# Mutating a nanobody against a plasmid maintenance system killer protein

The target was the plasmid maintenance system killer from Gemmatimonadaceae.

Target sequence: MELHSFRHKALERFYRRGSDRGLPAHSADKLRNQLAFLESMSDPRELKTPVLRWKAHQLSGERAGTWALSVTANWRLTFTVDDRGRDIRVHQGHE

Starting nanobody, numbered sequentially along the chain: QVQLVESGGGLVQPGGSLRLSCAASGFTVSVGNTAWFRQAPGKEREGVSWLNGNDGTTTYVDSVKDRFTISRHNANNTVYLQMNMLKPEDTAIYYCAARGGFKPRTDPSDYDYWGQGTQVTVSS

Modelled complex:
């Protein structure tokens, strides 16, 4: 899938330029793997594969349909997929 | 703003060696994906070598395998291309390129950042 836009500036810099400024300490390798997986996947349900251990799930309430991945104990990667299942919009790197 | 600056090109005899350097600023070569491309006169730009930022693996086009080596030096934020056993067919403008994102890509159209190129001429 295509990572189309980023609402989180530090994640956008990391994705586009490799800078880990503004990311949690020691999170760069995990975030790289997660973002690479999002680029490669055809369906977000692939994230629920147990071997990944990213605790992938969809949020409820006002953010219903938003996906969340665990990065650290206190830091999650959140995103939405467009109606055609092609484009990913990264919303937040912390909850 | 990302800037890539190539250096080390020049004129060399067949069988000779050159080392190209690509100094990067605004892009972290130890994390992101980088590559060397080349364009000979009258030909389309072609891939030469790719360095995967995620796991450090390297790949090469068949025509340069065992002669060329891509590497990086993280402290200097620089990518290198060591070119040995040079042939007249290696004559081209060599470009350093980098892409946003972490999925490996080989096609020039998938690369976001480009240097201005450095000329390599292997005289026959």
């Amino acid at each position: 899938m295509e990572l189309h836009s980023f609402r989180h500036k530090a994640l956008e810099r990391f994705y586009r330029r490799g800078s880990d400024r503004g990311l949690p300490a020691h999170s760069a390798d995990k975030l790289r793997n997660q973002l690479a997986f999002l680029e490669s996947m055809s369906d977000p349900r692939e994230l629920k594969t147990p071997v990944l251990r990213w605790k992938a799930h969809q949020l409820s309430g006002e953010r219903a349909g938003t996906w969340a991945l665990s990065v650290t104990a206190n830091w999650r990667l959140t995103f939405t997929v467009d109606d055609r299942g092609r484009d990913i919009r990264v919303h937040q790197g912390h909850e | 703003q990302v800037q890539l600056v190539e250096s080390g090109g020049g004129l060399v005899q067949p069988g000779g060696s050159l080392r190209l350097s690509c100094a990067a600023s605004g892009f972290t070569v130890s994390v992101g994906n980088t590559a060397w491309f080349r364009q000979a006169p009258g030909k389309e730009r072609e891939g030469v070598s790719w360095l995967n930022g995620n796991d450090g693996t390297t790949t090469y086009v068949d025509s340069v395998k065992d002669r060329f080596t891509i590497s990086r030096h993280n402290a200097n934020n620089t990518v290198y291309l060591q070119m040995n056993m040079l042939k007249p067919e290696d004559t081209a403008i060599y470009y350093c390129a980098a892409r946003g994102g972490f999925k490996p890509r080989t096609d020039p159209s998938d690369y976001d950042y480009w240097g201005q190129g450095t000329q390599v001429t292997v005289s026959s």

Every structure and binding outcome described here was predicted by computation, not measured.

## Design 1: N33S/N54A/T106R

Predicted engagement of the target by the N33S/N54A/T106R variant waned sharply, and no reliable complex emerged. Binder N54, in CDR2, had packed against and hydrogen-bonded to target R32, whereas binder N33 in CDR1 and T106 in CDR3 had made no steady contact. The loss could not be assigned to one mutation, and the starting nanobody remained the incumbent, the best design so far.

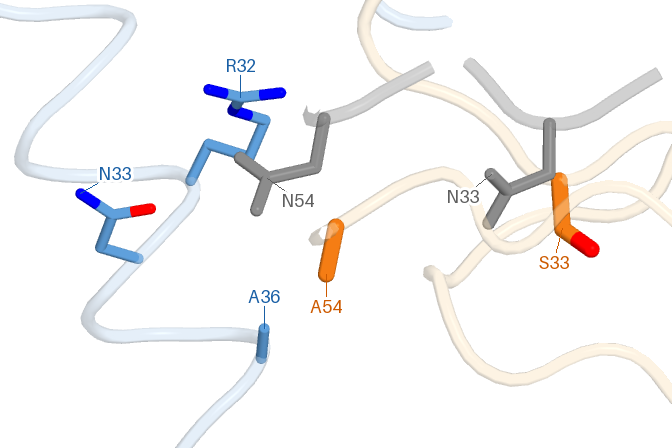
Binder mutations N54A and N33S near target R32, N33 and A36, with old side chains gray, new ones orange and target residues blue. Here and below, any dashes link polar atoms that lie close in one sampled model; the text follows the consensus of the predictions, so the two can differ.

## Design 2: F27Y/V31Y/K103R

F27Y/V31Y/K103R was evaluated for its effect on binding, and the prediction was favorable. In CDR1, V31 had packed against target F14 and G18. The larger Y31 kept F14, reached target D20, A28 and R32, and hydrogen-bonded to D20. Tyrosine suits such a mixed surface, offering both a broad ring and a polar tip.

Binder Y27 lay against target R17, as F27 had. In CDR3, R103 kept the lysine's packing and backbone hydrogen bond with target E39 and added contact with S40. Target R32 gained a hydrogen bond from the backbone of binder G53 and lost one from N54. All three mutations were carried forward in the new incumbent.

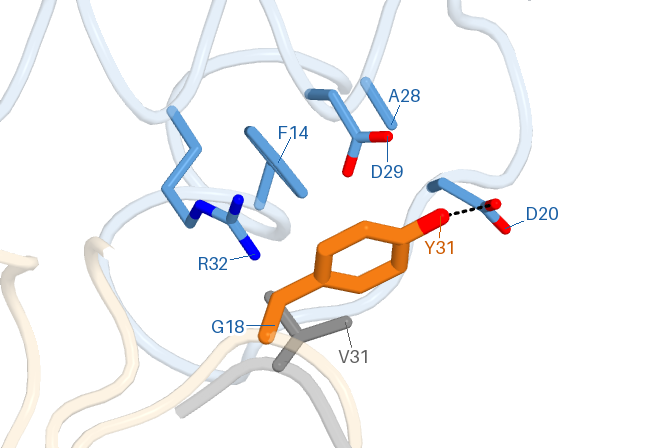
V31Y among target F14, G18, D20, A28, D29 and R32.

## Design 3: Y27W/Y31L/G101E

On this prediction, Y27W/Y31L/G101E would make binding much weaker. The nanobody could not be placed with confidence. Leucine lacked the hydroxyl that Y31 had offered target D20, and glutamate added bulk and charge where the CDR3 backbone had bonded to that of target Y15. Any of the three mutations could have contributed, and none was kept.

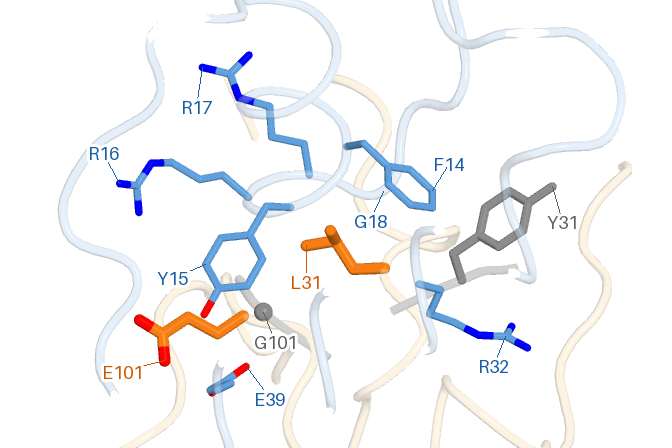
Y31L and G101E laid onto the incumbent's pose, near target F14, Y15, R32 and E39.

## Design 4: Y27F/Y31F/P108E

When Y27F/Y31F/P108E was introduced, the modelled complex was weaker. Binder F27 still met target R17, but F31 lost the hydrogen bond to D20 and settled against target F14, Y15, R17 and G18. Position 108 in CDR3 made no steady contact before or after.

Binder G53 and N54 lost backbone hydrogen bonds to target R32, and binder R99 lost its salt bridge with target E39. New salt bridges, from binder R103 and R105 to target E2 and from R105 to E39, apparently did not compensate. The incumbent stood.

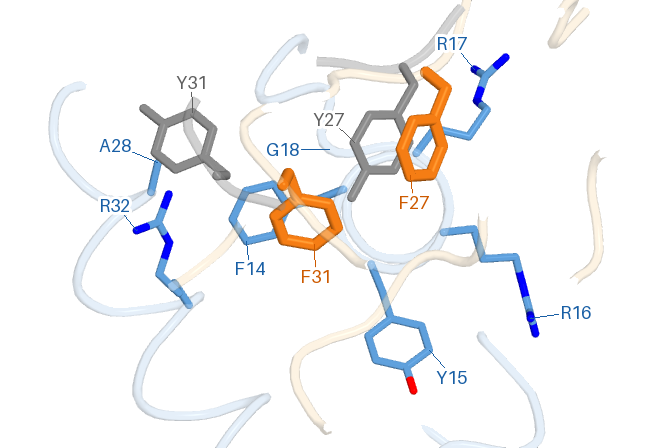
Y31F and Y27F near target F14, Y15, R17, G18 and R32.

## Design 5: R103W

As a result of R103W, predicted affinity was gained. The tryptophan preserved the backbone hydrogen bond to target E39 and the packing against E39 and S40, and also covered target A36. A flat indole probably suited this helix face, with its small nonpolar alanine, better than a flexible charged chain. This design became the incumbent.

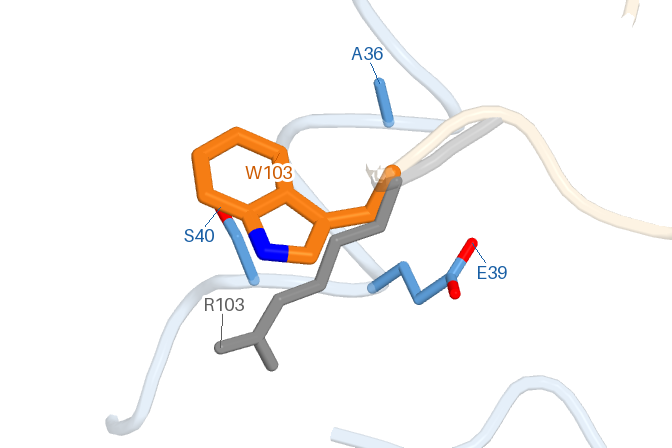
R103W beside target A36, E39 and S40.

## Design 6: Y27W

Given Y27W, the variant was expected to fall far short of the incumbent in binding. Binder Y27 had rested against target R17, but with tryptophan no credible complex was found. Aromatic rings often stack well on arginine, so the likelier difficulty was the indole's size or shape. Tyrosine stayed.

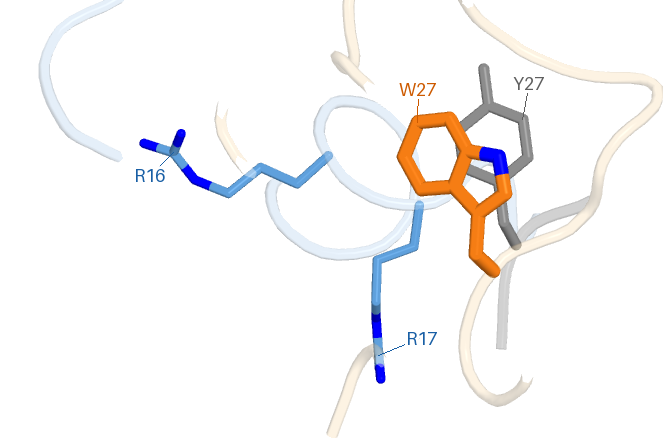
Y27W beside target R16 and R17.

## Design 7: Y113N

Computed engagement of the target by the Y113N variant dropped steeply, leaving its placement uncertain. In CDR3, Y113 had hydrogen-bonded to the backbone of target R16. Asparagine can also form hydrogen bonds, but was probably too short to span that gap. The mutation was discarded.

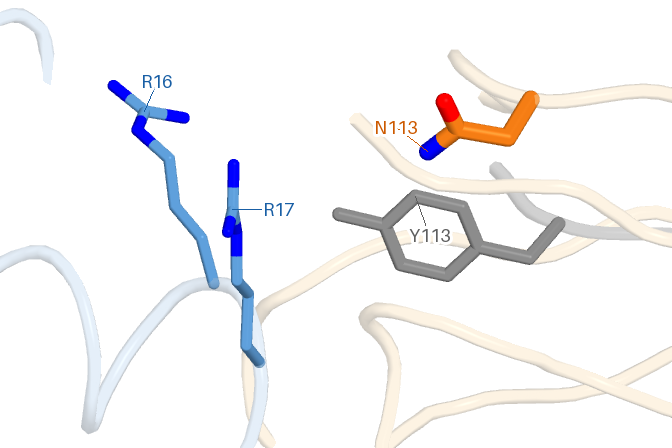
Y113N near target R16 and R17.

## Design 8: S30L/Y31S/F102I

The predicted effect of S30L/Y31S/F102I on binding was strongly unfavorable, with no dependable bound structure. Binder S30 had only grazed target R32, but F102 in CDR3 had nestled among target F14, Y15, R32, L35 and A36. Removing its ring along with that of Y31 plausibly stripped much of the central packing, although the individual effects were not separated. The incumbent was retained.

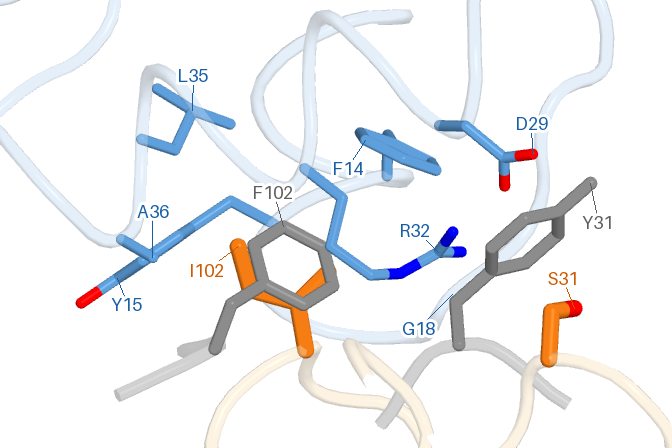
F102I and Y31S among target F14, Y15, D29, R32, L35 and A36.

## Design 9: R99S/F102L/Y113L

According to the prediction, R99S/F102L/Y113L would make binding far weaker. No convincing interface formed. These CDR3 mutations removed the charge that paired with target E39, the ring beside target F14 and Y15, and the hydroxyl that reached target R16. Leucine kept position 102 hydrophobic, but whether that alone would suffice remained unknown. None was carried forward.

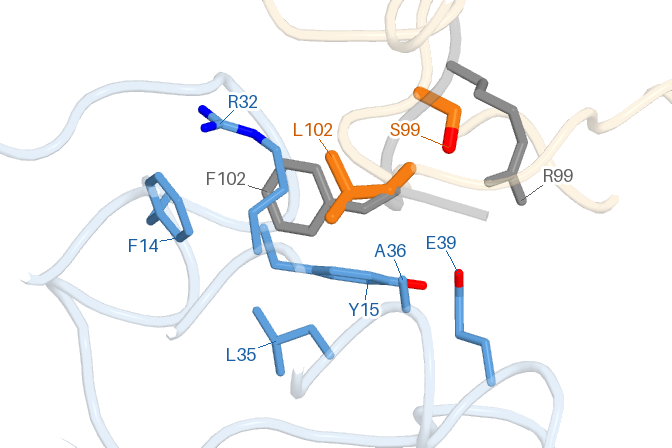
F102L and R99S near target F14, Y15, L35, A36 and E39.

## Design 10: Y31W

With Y31W introduced, the modelled complex was about as tight as before. The tryptophan kept contact with target F14, A28 and R32, gave up D20 and its hydrogen bond, and touched G18 and D29. Broad aromatic packing apparently could stand in for that polar contact. With no clear gain, the incumbent kept Y31.

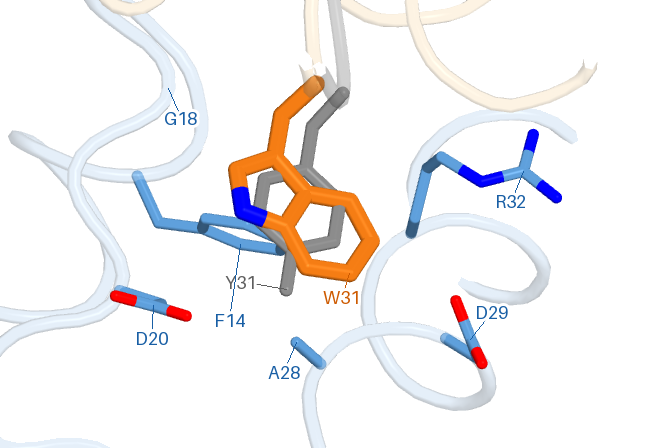
Y31W among target F14, G18, D20, A28, D29 and R32.

## Design 11: T28E/Y31E/G100Y

As a result of T28E/Y31E/G100Y, much predicted affinity was lost, and the binding mode was unresolved. In CDR1, T28 had made a backbone-to-backbone hydrogen bond with target R17 and packed against G18. In CDR3, G100 had only brushed target Y15 and R16. Losing the Y31 ring or crowding position 100 may have outweighed any attraction between the glutamates and nearby target arginines. The incumbent was unchanged.

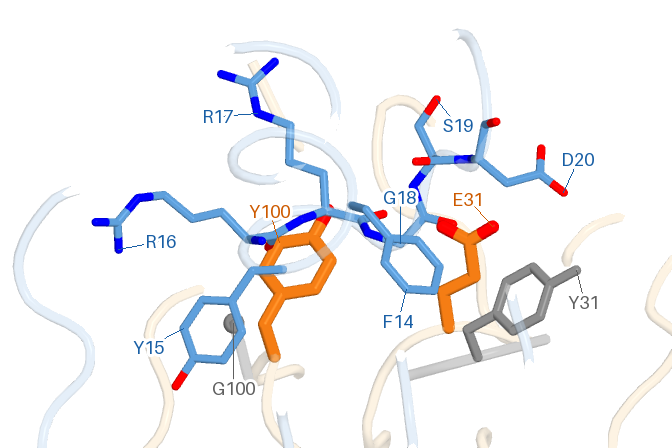
Y31E and G100Y laid onto the incumbent's pose, along target F14 to D20.

## Design 12: Y27F

Given Y27F, the variant was expected to bind less well than the incumbent, so Y27 was kept. Both rings packed against target R17, and the contacts did not explain the advantage of the hydroxyl.

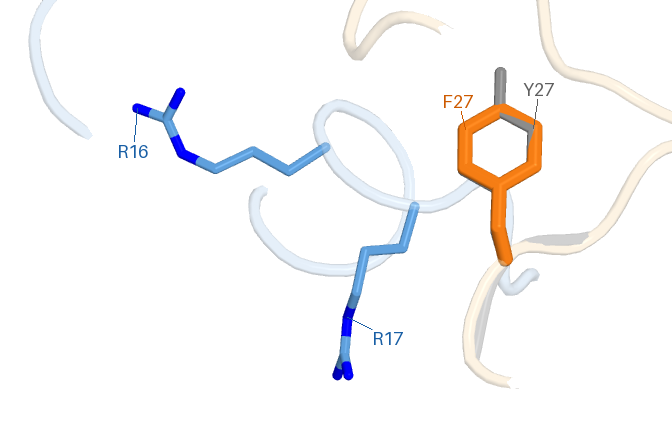
Y27F beside target R16 and R17.

## Design 13: G101M

Predicted engagement by the G101M variant waned greatly, and no trustworthy arrangement appeared. Binder G101 had hydrogen-bonded to target Y15, backbone to backbone. Glycine permits close approach and unusual backbone angles, either of which methionine may have prevented. Glycine was retained.

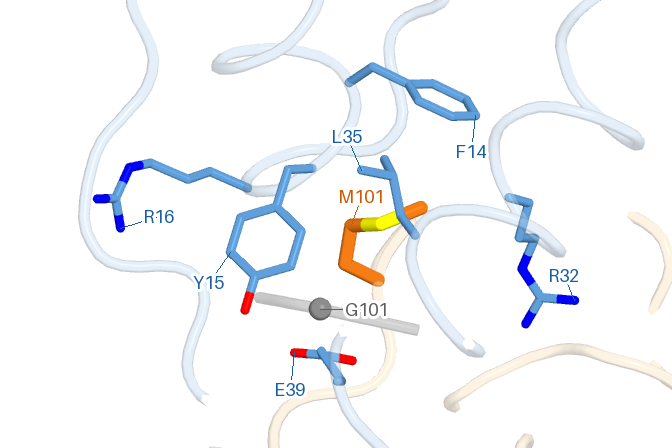
G101M near target F14, Y15, R16, R32, L35 and E39.

## Design 14: R105Y

R105Y was evaluated for its effect on binding, and the computed verdict was neutral. Both residues at this CDR3 position made only glancing contact with target E39, suggesting that the positive charge was dispensable here. The incumbent kept R105.

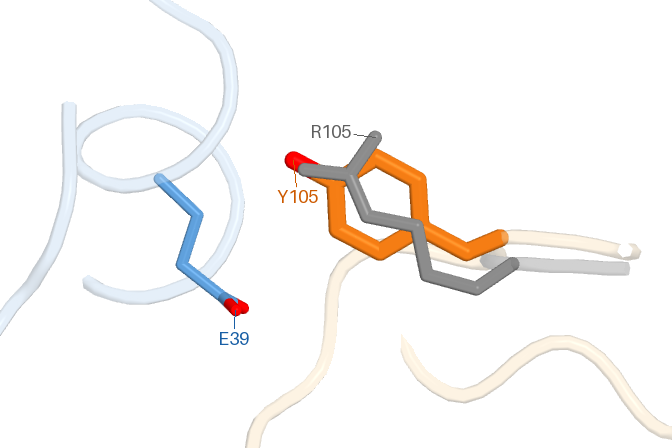
R105Y near target E39.

## Design 15: R105G

On this prediction, R105G would weaken binding severely. No well-defined complex remained, which the arginine's marginal contact with target E39 did not explain. Since tyrosine had been tolerated, glycine may have left CDR3 too flexible or poorly supported. It was not adopted.

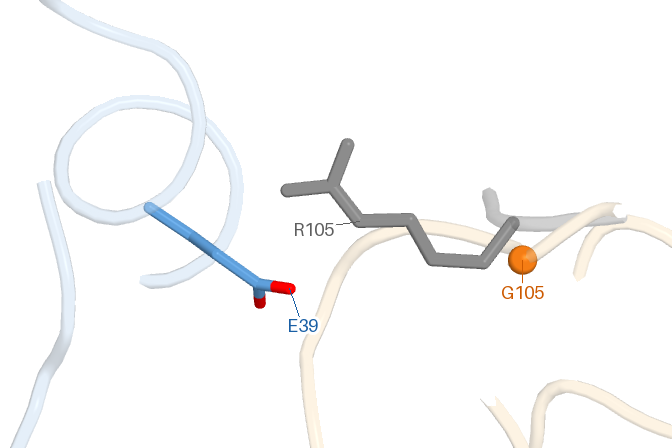
R105G laid onto the incumbent's pose, near target E39.

## Design 16: N54A

When N54A was introduced, the predicted complex was tighter. In the incumbent, N54 had hydrogen-bonded to target R32 through both backbone and side chain, whereas alanine only skimmed target R32, N33 and A36. Binder Y31 moved its packing and hydrogen bond from target D20 to D29, and W103 exchanged its backbone bond to target E39 for a bond to the backbone of A36.

The smaller CDR2 side chain may have let the neighboring loops settle better, and it was carried forward. The same mutation had appeared in Design 1, showing how a useful change can be hidden by its companions or its background.

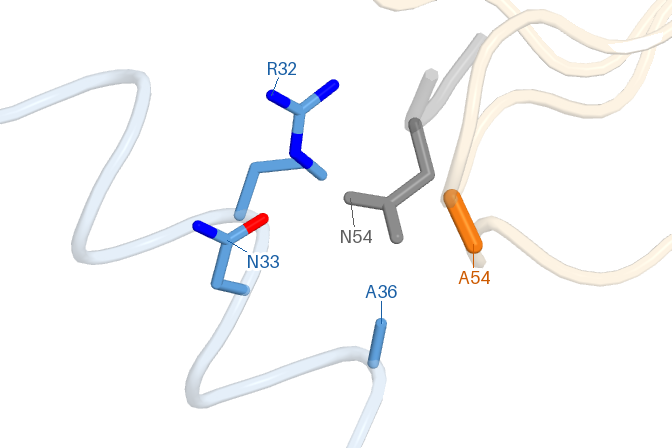
N54A near target R32, N33 and A36.

## The final design: F27Y/V31Y/N54A/K103W

Design 16 was the best overall. It was predicted to bind far better than the starting nanobody, with a confidently modelled interface.

Final sequence: QVQLVESGGGLVQPGGSLRLSCAASGYTVSYGNTAWFRQAPGKEREGVSWLNGADGTTTYVDSVKDRFTISRHNANNTVYLQMNMLKPEDTAIYYCAARGGFWPRTDPSDYDYWGQGTQVTVSS

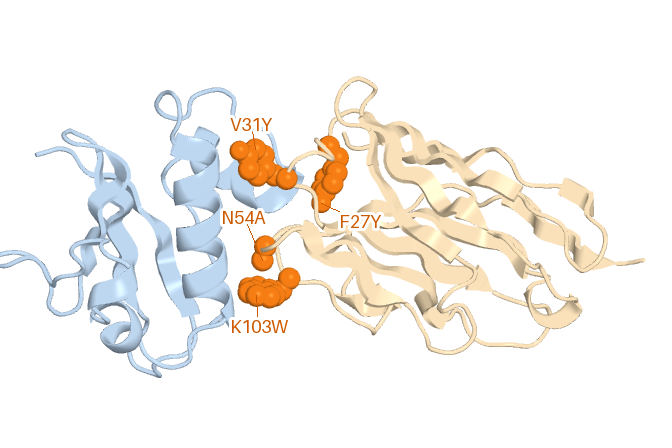
The final complex, with the target pale blue, the binder pale orange and side chains that differ from the start as orange spheres.

## What this target wanted from a binder

The predictions favored aromatic side chains over the target's helices: tyrosine or tryptophan at binder position 31 against target F14, A28 and R32, and tryptophan at 103 beside A36, E39 and S40. Binder F102 packed between these patches, although it was never mutated alone. Beside target R17, position 27 did best with tyrosine, less well with phenylalanine and far worse with tryptophan.

The favored models also held the target's Y15 to R17 backbone through binder T28, G101 and Y113, and the final one paired binder R99 and R105 with target E39. Alanine was preferred to asparagine at 54. The predictions argued against bulk at 101, a short polar residue at 113, glycine at 105, and combinations that removed the rings at 31 or 102.